# Fitting an antibody to a polyhydroxyalkanoic acid synthase

How do you cover a patch of greasy side chains while accommodating the charges around it? That is the problem at this mostly helical site on polyhydroxyalkanoic acid synthase from an unclassified Limnohabitans. Our binder is an antibody Fv.

Target, possibly a single domain: MAEILIQRAHTLGMEKARTIAAKWQQEAQDDWGMDCTYVANETNEQGELQDRLNFERAGASGYLEVTATQLTMKLELGFLMASFKDKIEEKITGNLDKLLA

Starting design: VH: DVQLQESGPSLVKPSQTLSLTCSVTGDSITVNSWSWIRKFPGNRLEYMGFVSSSGDTQYNPSLKSRISITRDTSKNQYYLDLNSVTTEDTATYYCANSLFDYWGQGTLVTVSA VL: DIVLTQSPATLSVTPGNSVSLSCRASQSVGIFLHWYQQKSHESPRLLIKYIDELESGIPSRFSGSGSGTDFTLSINSVETEDFGMYFCQQTGFNPATFGGGTKLEIK

The predicted pose of the binder on its target:
């Protein structure tokens, strides 16, 4: 098993962060074959409003959490996919950075 | 500069265990994951399974009852054991890293009475 | 298991001409589609990884394309050293699987 954790600070606010999460959801479904579940209006351990997009497929699962000031992505990879961790992290990081631009 | 070399018997009798060694040089086997692949007569390639850098294994489900992949980090080697072989297991066996950019030379194993 | 169907099984070509080899997957494999060359008495050699990324040391006359379930390996201006077997492979799902291969031979 391998893990990818990516965190990005931003100043976009919650509405734009939700737009980014929706774009990410569409890409995860269309390009990566992920099944997605979106959970809105949670409160995180810091007391902040947080939404969480869960995504999964055979061999990989994870989430994207968004707040008004931060995006946090975690991806857990099964053993075969773990061999490609660096490539997967490169693609994910590039996609997130593009969405935040 | 990673190099892989298969070694083991070229002839195995039916019902026996096929045992092969992959010797790795130029890298530590604890840093990467390592696979076994075989090529049957007629050019069909089959992925058999791998051992991870942490020592965990994942196998092709078609082989799961017969296959074992292990390693010896002190010798920088990993191993294939395939139990209860038949003539259908006759193939050229390759070791490779899990990115499949480094392959051994391959070793032909014939299963024959 | 993901089935990869390669066509044609054999492709005869005069050196200098260009060819395309097809690989069709039974379901989407994402970016995890790779191409290998195997010459007689040699081990497989990685040519293209992740659909279209040329492996270091591979001549630029090789290229890959495709998406979803349909993938193509193209060789512009085939050279005599290019003859041999070509396999596609998916690594997006366990077990990893290979196509049945295309033999590229001199016309």
């Amino acid at each position: 098993m391998a893990e990818i954790l990516i965190q990005r600070a931003h100043t976009l606010g919650m509405e734009k962060a939700r737009t980014i999460a929706a774009k990410w959801q569409q890409e995860a479904q269309d390009d990566w074959g992920m099944d997605c579940t979106y959970v809105a209006n949670e409160t995180n351990e810091q007391g902040e409003l947080q939404d969480r997009l869960n995504f999964e497929r055979a061999g990989a699962s994870g989430y994207l959490e968004v707040t008004a000031t931060q995006l946090t992505m975690k991806l857990e990879l099964g053993f075969l996919m773990a061999s490609f961790k660096d490539k997967i992290e490169e693609k994910i990081t590039g996609n997130l950075d593009k969405l935040l631009a | 500069d990673v190099q892989l070399q298969e070694s083991g018997p070229s002839l195995v009798k039916p019902s026996q265990t096929l045992s092969l060694t992959c010797s790795v040089t130029g890298d530590s086997i604890t840093v990467n994951s390592w696979s076994w692949i075989r090529k049957f007569p007629g050019n069909r390639l089959e992925y058999m399974g791998f051992v991870s850098s942490s020592g965990d294994t994942q196998y092709n489900p078609s082989l799961k009852s017969r296959i074992s992949i292990t390693r010896d980090t002190s010798k920088n080697q990993y191993y294939l054991d395939l139990n209860s072989v038949t003539t259908e297991d006759t193939a050229t066996y390759y070791c490779a890293n899990s990115l499949f950019d480094y392959w051994g030379q391959g070793t032909l194993v014939t299963v024959s009475a | 298991d993901i089935v990869l169907t390669q066509s044609p099984a054999t492709l005869s070509v005069t050196p200098g001409n260009s060819v395309s080899l097809s690989c069709r997957a039974s379901q989407s494999v994402g970016i995890f589609l790779h191409w290998y060359q195997q010459k007689s008495h040699e081990s497989p050699r990685l040519l293209i990884k992740y659909i279209d990324e040329l492996e270091s040391g591979i001549p630029s006359r090789f290229s890959g394309s495709g998406s979803g379930t349909d993938f193509t390996l193209s060789i512009n201006s085939v050279e005599t050293e290019d003859f041999g077997m070509y396999f596609c492979q998916q690594t997006g799902f366990n077990p990893a699987t290979f196509g049945g291969g295309t033999k590229l031979e001199i016309k």

All structures and effects here come from computation, not experiment. H: and L: mark the antibody's heavy and light chains, target residues have no prefix, and numbering is sequential along each chain. Each candidate is built from and compared with the reference, the best design so far.

## 1. L:G30N

Problem: What does an amide in CDR-L1 do?

Solution: With L:G30N, computed binding goes down. The glycine only grazes D31, and the variant cannot be placed reliably, so contacts offer no explanation.

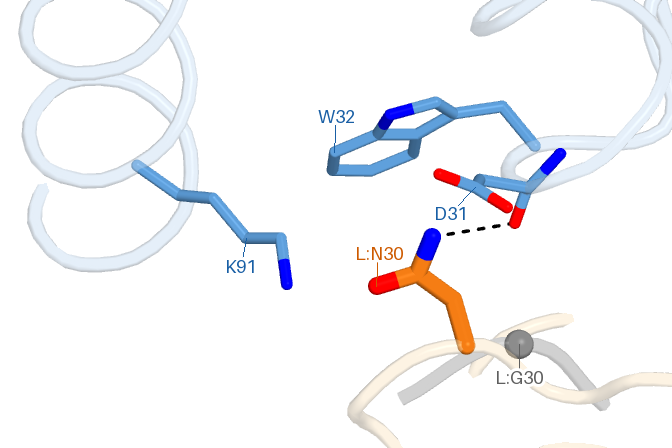
L:G30N near D31, W32 and K91, with old side chains gray, new ones orange and target residues blue throughout the close-ups. Dashes in these pictures mark polar contacts in a single prediction; some don't hold up in repeat predictions, and the text doesn't count them.

## 2. H:S98A and L:E53P

Problem: What if CDR-H3 loses a hydroxyl and CDR-L2 a charge?

Solution: Predicted affinity decreases sharply, and the binding geometry becomes uncertain. H:S98 only brushes S83 and F84, but L:E53 forms a salt bridge with K87 that proline cannot make, a plausible cost.

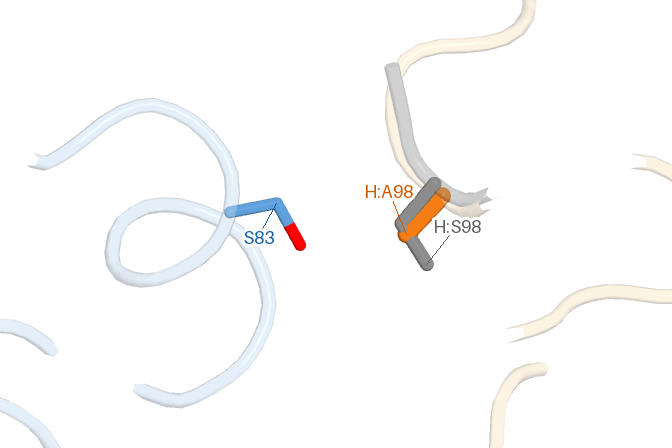
H:S98A near S83, with the variant overlaid on the reference pose.

## 3. H:L99D and L:F93S

Problem: Can both CDR3 loops turn more polar?

Solution: Computed binding goes far down, with no dependable placement. In the reference, H:L99 rests against F84, and L:F93 against R57 and A58. Aspartate and serine probably replace those nonpolar surfaces poorly.

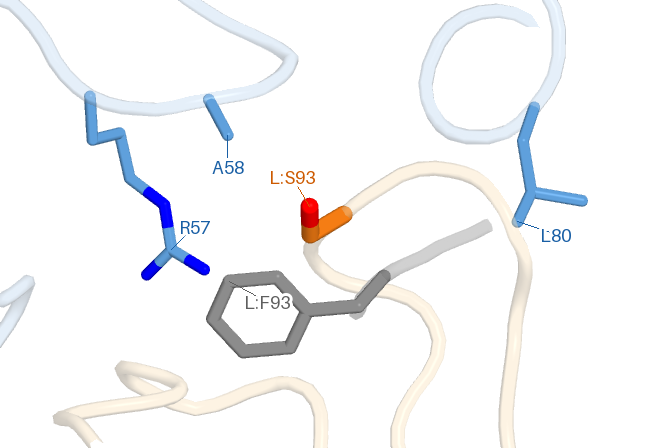
L:F93S near R57, A58 and L80.

## 4. H:T57A and H:L99F

Problem: How about a smaller residue in CDR-H2 and a ring in CDR-H3?

Solution: The pair greatly decreases predicted affinity and leaves the pose in doubt. H:T57 merely skims F79. Phenylalanine keeps H:99 hydrophobic, so leucine's shape may matter beside F84, though neither swap is isolated.

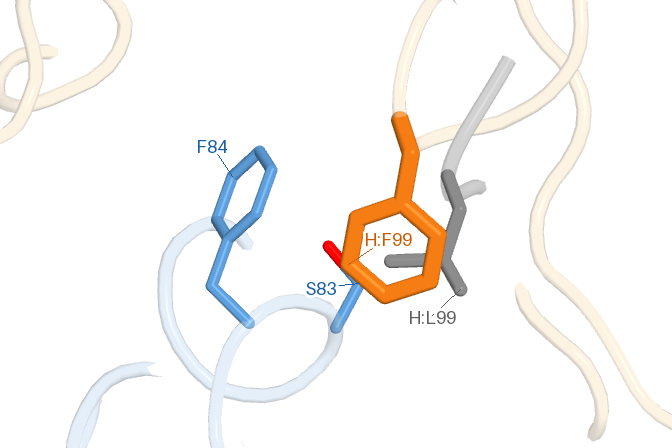
H:L99F near S83 and F84.

## 5. L:G92A and L:N94F

Problem: What does extra bulk in CDR-L3 do?

Solution: Computed binding goes down steeply, without a trustworthy structure. L:G92 has a backbone hydrogen bond to R57, and L:N94 lightly touches L80. The swaps might crowd or reshape this loop.

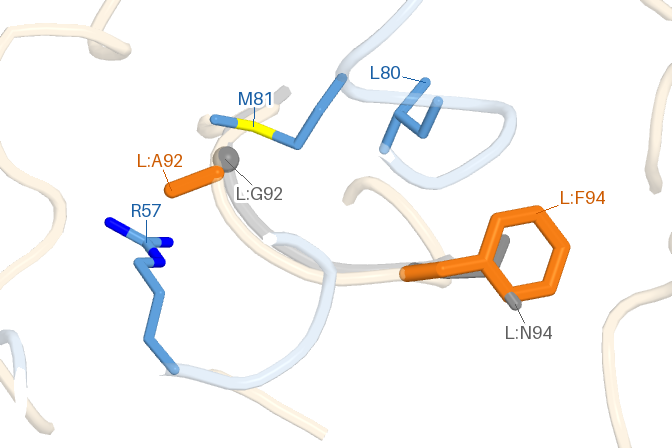
L:G92A and L:N94F near R57, L80 and M81.

## 6. L:F32L and L:Y50N

Problem: Can smaller side chains replace the rings in CDR-L1 and CDR-L2?

Solution: Predicted affinity decreases heavily, and the complex is poorly defined. L:F32 nestles among W32, M81, F84 and I88, while L:Y50 covers F84 and K87. Their replacements probably leave this patch underfilled.

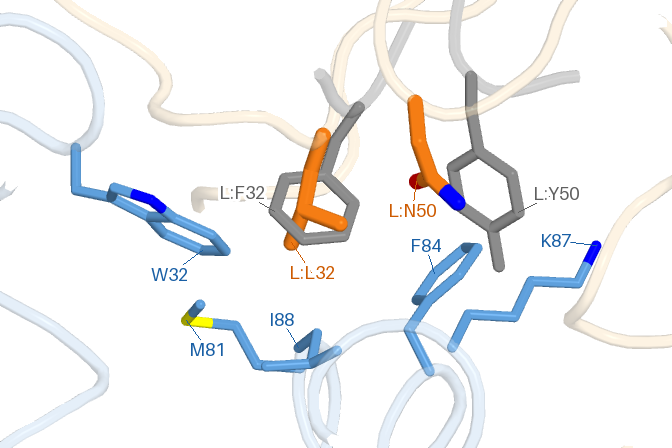
L:F32L and L:Y50N near W32, M81, F84, K87 and I88.

## 7. H:S98H and L:Y50A

Problem: What if CDR-H3 gains a ring while CDR-L2 loses one?

Solution: Computed binding goes far down, with the docking unresolved. Alanine cannot span F84 and K87 as tyrosine does, although histidine might also crowd S83.

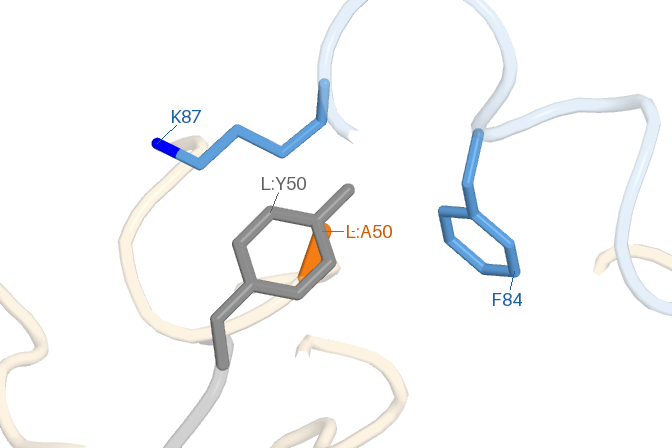
L:Y50A near F84 and K87.

## 8. L:I31M

Problem: How does an unbranched hydrophobe fare in CDR-L1?

Solution: L:I31M increases predicted affinity and joins the reference. Isoleucine contacts W32 and K91, whereas methionine lies along K87, I88 and K91. H:F50 also picks up L80. Methionine's flexibility probably suits the hydrocarbon stems of the lysines.

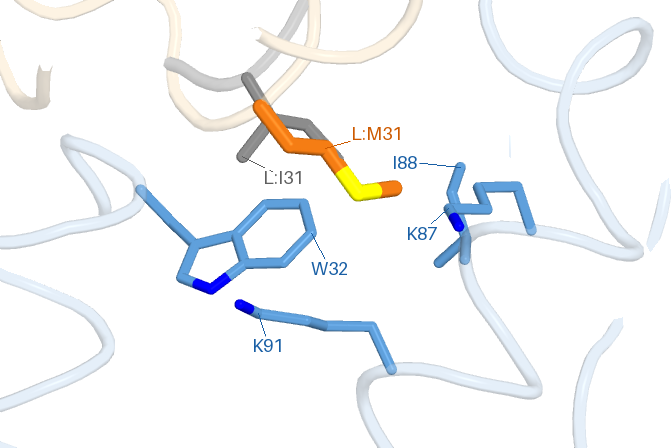
L:I31M near W32, K87, I88 and K91.

## 9. L:N94G and L:A96G

Problem: What do two glycines do to CDR-L3?

Solution: Predicted affinity decreases greatly, and no reliable arrangement emerges. Both original residues hardly reach L80, so a loosened loop seems a likelier cause than lost contacts.

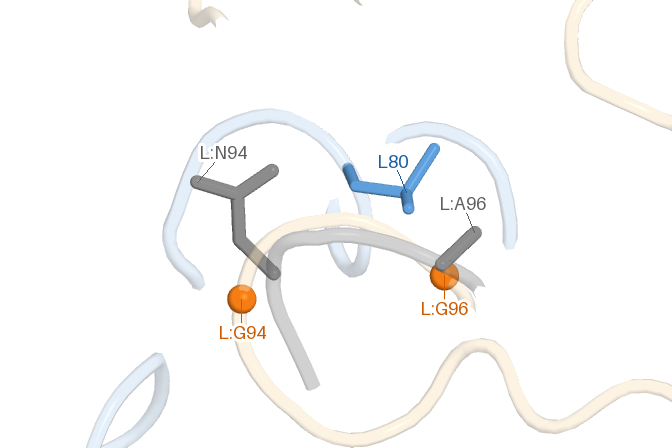
L:N94G and L:A96G near L80.

## 10. L:G30N and L:G92P

Problem: What happens when the CDR-L1 asparagine comes with a CDR-L3 proline?

Solution: Computed binding goes up, and both swaps are kept. L:N30 hydrogen-bonds to the D31 backbone and leans on D31 and W32. L:P92 trades glycine's hydrogen bond to R57 for packing against L80, M81 and F84. Nearby, L:F93 gains M81, L:F32 loses it, and L:M31 loses I88.

Proline may stiffen the loop while filling hydrophobic space. Since L:G30N alone lowers computed binding in candidate 1, its effect may depend on L:M31 or L:P92, or proline may outweigh it.

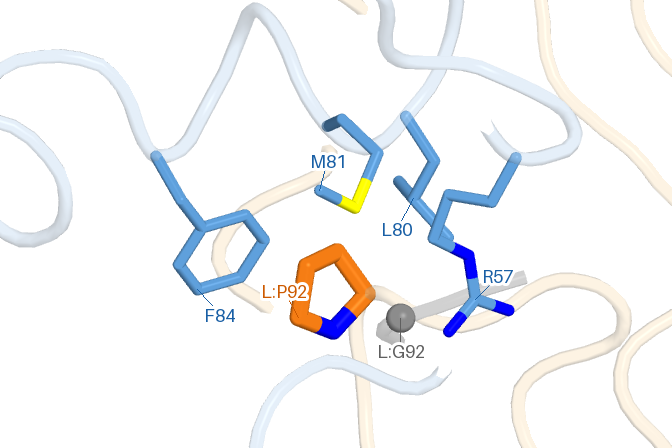
L:G92P near R57, L80, M81 and F84.

## 11. H:F50L and L:F93M

Problem: Can aliphatic side chains stand in for phenylalanines in CDR-H2 and CDR-L3?

Solution: Here predicted affinity decreases. H:L50 still meets F79 and L80, but L:M93 keeps only R57 and loses M81. H:Q58 gains a hydrogen bond to the F79 backbone, apparently too little to offset the missing rings.

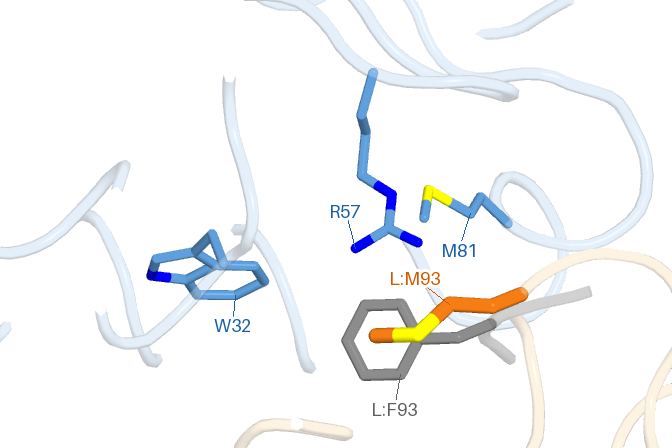
L:F93M near W32, R57 and M81.

## 12. H:Q58T and L:P92L

Problem: What about threonine in CDR-H2 and leucine in CDR-L3?

Solution: Computed binding goes down a long way. H:58 still contacts F79. L:L92 keeps M81, reaches W32 and R57, and restores the backbone hydrogen bond, but gives up L80 and F84, while L:F93 loses M81. This suggests that the central packing is worth more than that bond.

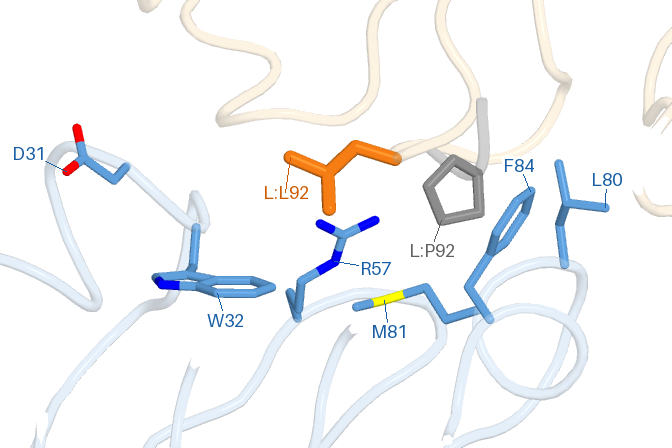
L:P92L near D31, W32, R57, L80, M81 and F84.

## 13. H:T57K

Problem: What does a positive charge in CDR-H2 do?

Solution: H:T57K leaves predicted affinity essentially unchanged, so the reference stays. Lysine, like threonine, only skirts F79 and probably remains in solvent.

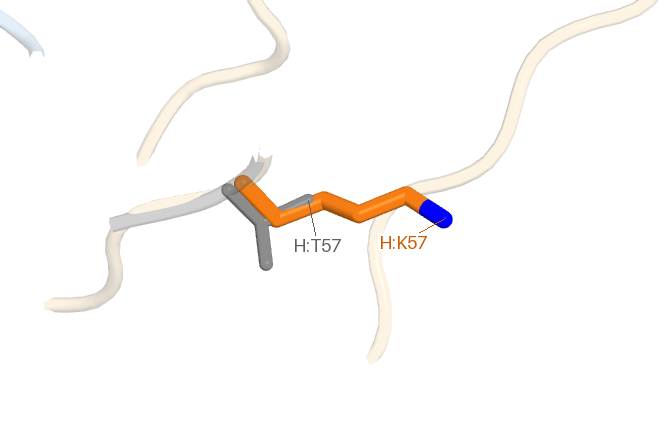
H:T57K, with no target residue close enough to draw.

## 14. L:Y50F and L:T91M

Problem: How do less polar residues fare in CDR-L2 and CDR-L3?

Solution: Computed binding goes down. Both positions still touch F84, and L:F50 retains K87. However, H:L99 loses S83, and L:N30 loses its hydrogen bond and packing with D31. The longer methionine or the missing hydroxyls may shift the fit.

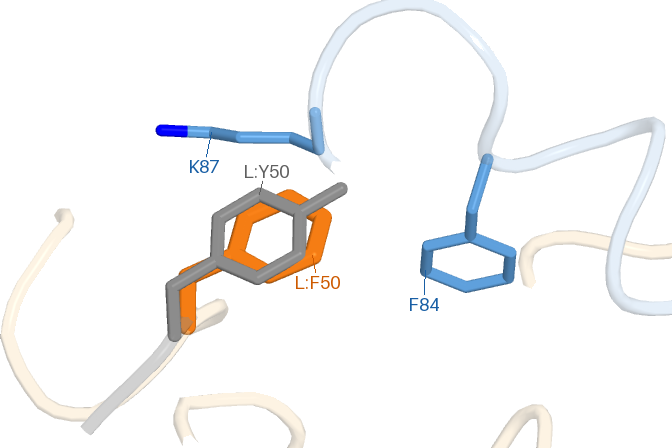
L:Y50F near F84 and K87.

## 15. H:S33G and L:N94D

Problem: What follows from glycine in CDR-H1 and an acid in CDR-L3?

Solution: Predicted affinity increases, and both swaps enter the reference. H:33 loses its faint touch on S83, while L:94, previously without a stable partner, just reaches R57. Elsewhere, H:F100 gains L80 and L:F93 gains W32. The benefit may come from this repacking or from aspartate's attraction to arginine, though no salt bridge appears.

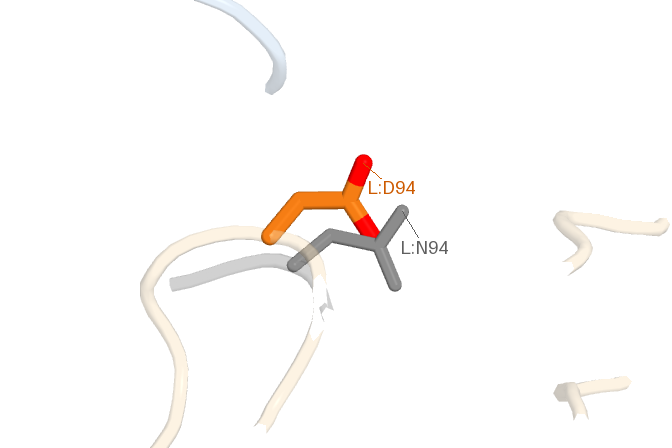
L:N94D, with no target residue close enough to draw.

## 16. L:S28K and L:N30H

Problem: What do lysine and histidine bring to CDR-L1?

Solution: Together they decrease predicted affinity. Where serine grazes D30 and D31, L:K28 packs against D31 and forms a salt bridge with it. L:H30 preserves asparagine's contacts, and L:F32 adds K87. These contacts do not explain the decline.

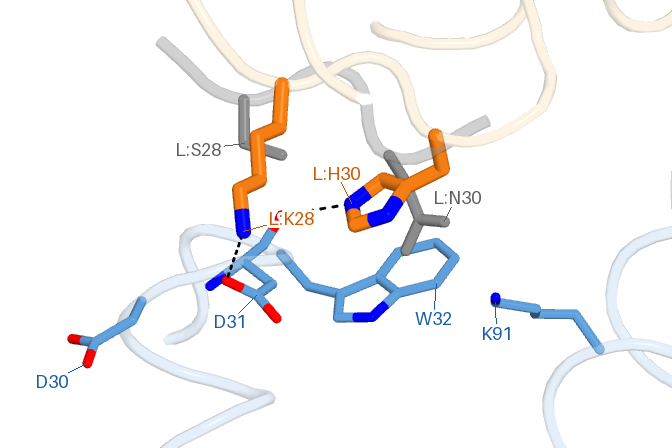
L:S28K and L:N30H near D30, D31, W32 and K91.

## What this target wants

The best design is candidate 15, carrying H:S33G, L:G30N, L:I31M, L:G92P and L:N94D. Its interface is modelled with confidence, and its predicted affinity is far above the starting design's.

Final design: VH: DVQLQESGPSLVKPSQTLSLTCSVTGDSITVNGWSWIRKFPGNRLEYMGFVSSSGDTQYNPSLKSRISITRDTSKNQYYLDLNSVTTEDTATYYCANSLFDYWGQGTLVTVSA VL: DIVLTQSPATLSVTPGNSVSLSCRASQSVNMFLHWYQQKSHESPRLLIKYIDELESGIPSRFSGSGSGTDFTLSINSVETEDFGMYFCQQTPFDPATFGGGTKLEIK

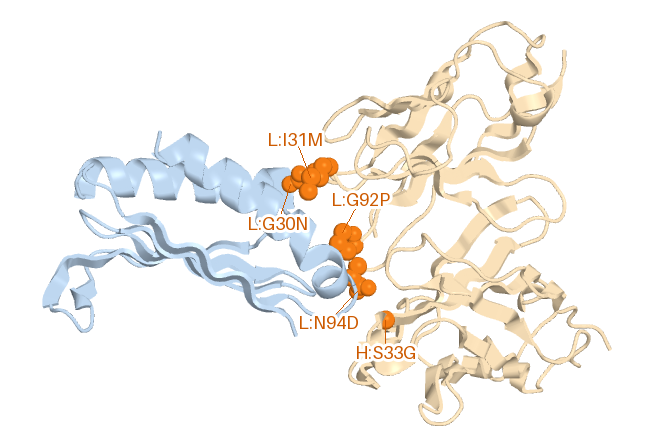
The whole final complex, with the target pale blue, the binder pale orange and side chains that differ from the start as orange spheres.

The predictions favor close nonpolar packing around F84, supplied by leucine at H:99, aromatics at L:32 and L:50, a compact threonine at L:91 and proline at L:92. The rings of H:Y47, H:F50 and H:F100 cover L80, with H:F50 and H:Q58 meeting F79. Another ring, L:F93, spans W32, R57 and M81.

At the rim, they favor flexible methionine at L:31 along K87 and K91, the only gain traced to a single swap. The polar partners are L:E53 for K87, H:S98 for S83 and, in this context, L:N30 for the D31 backbone. H:57 tolerates lysine.

The predictions argue against removing the interface rings, altering H:L99, loosening CDR-L3 with glycines or replacing L:P92 with leucine, although all of these lessons come from paired swaps. An extra hydrogen bond or salt bridge does not by itself ensure higher predicted affinity.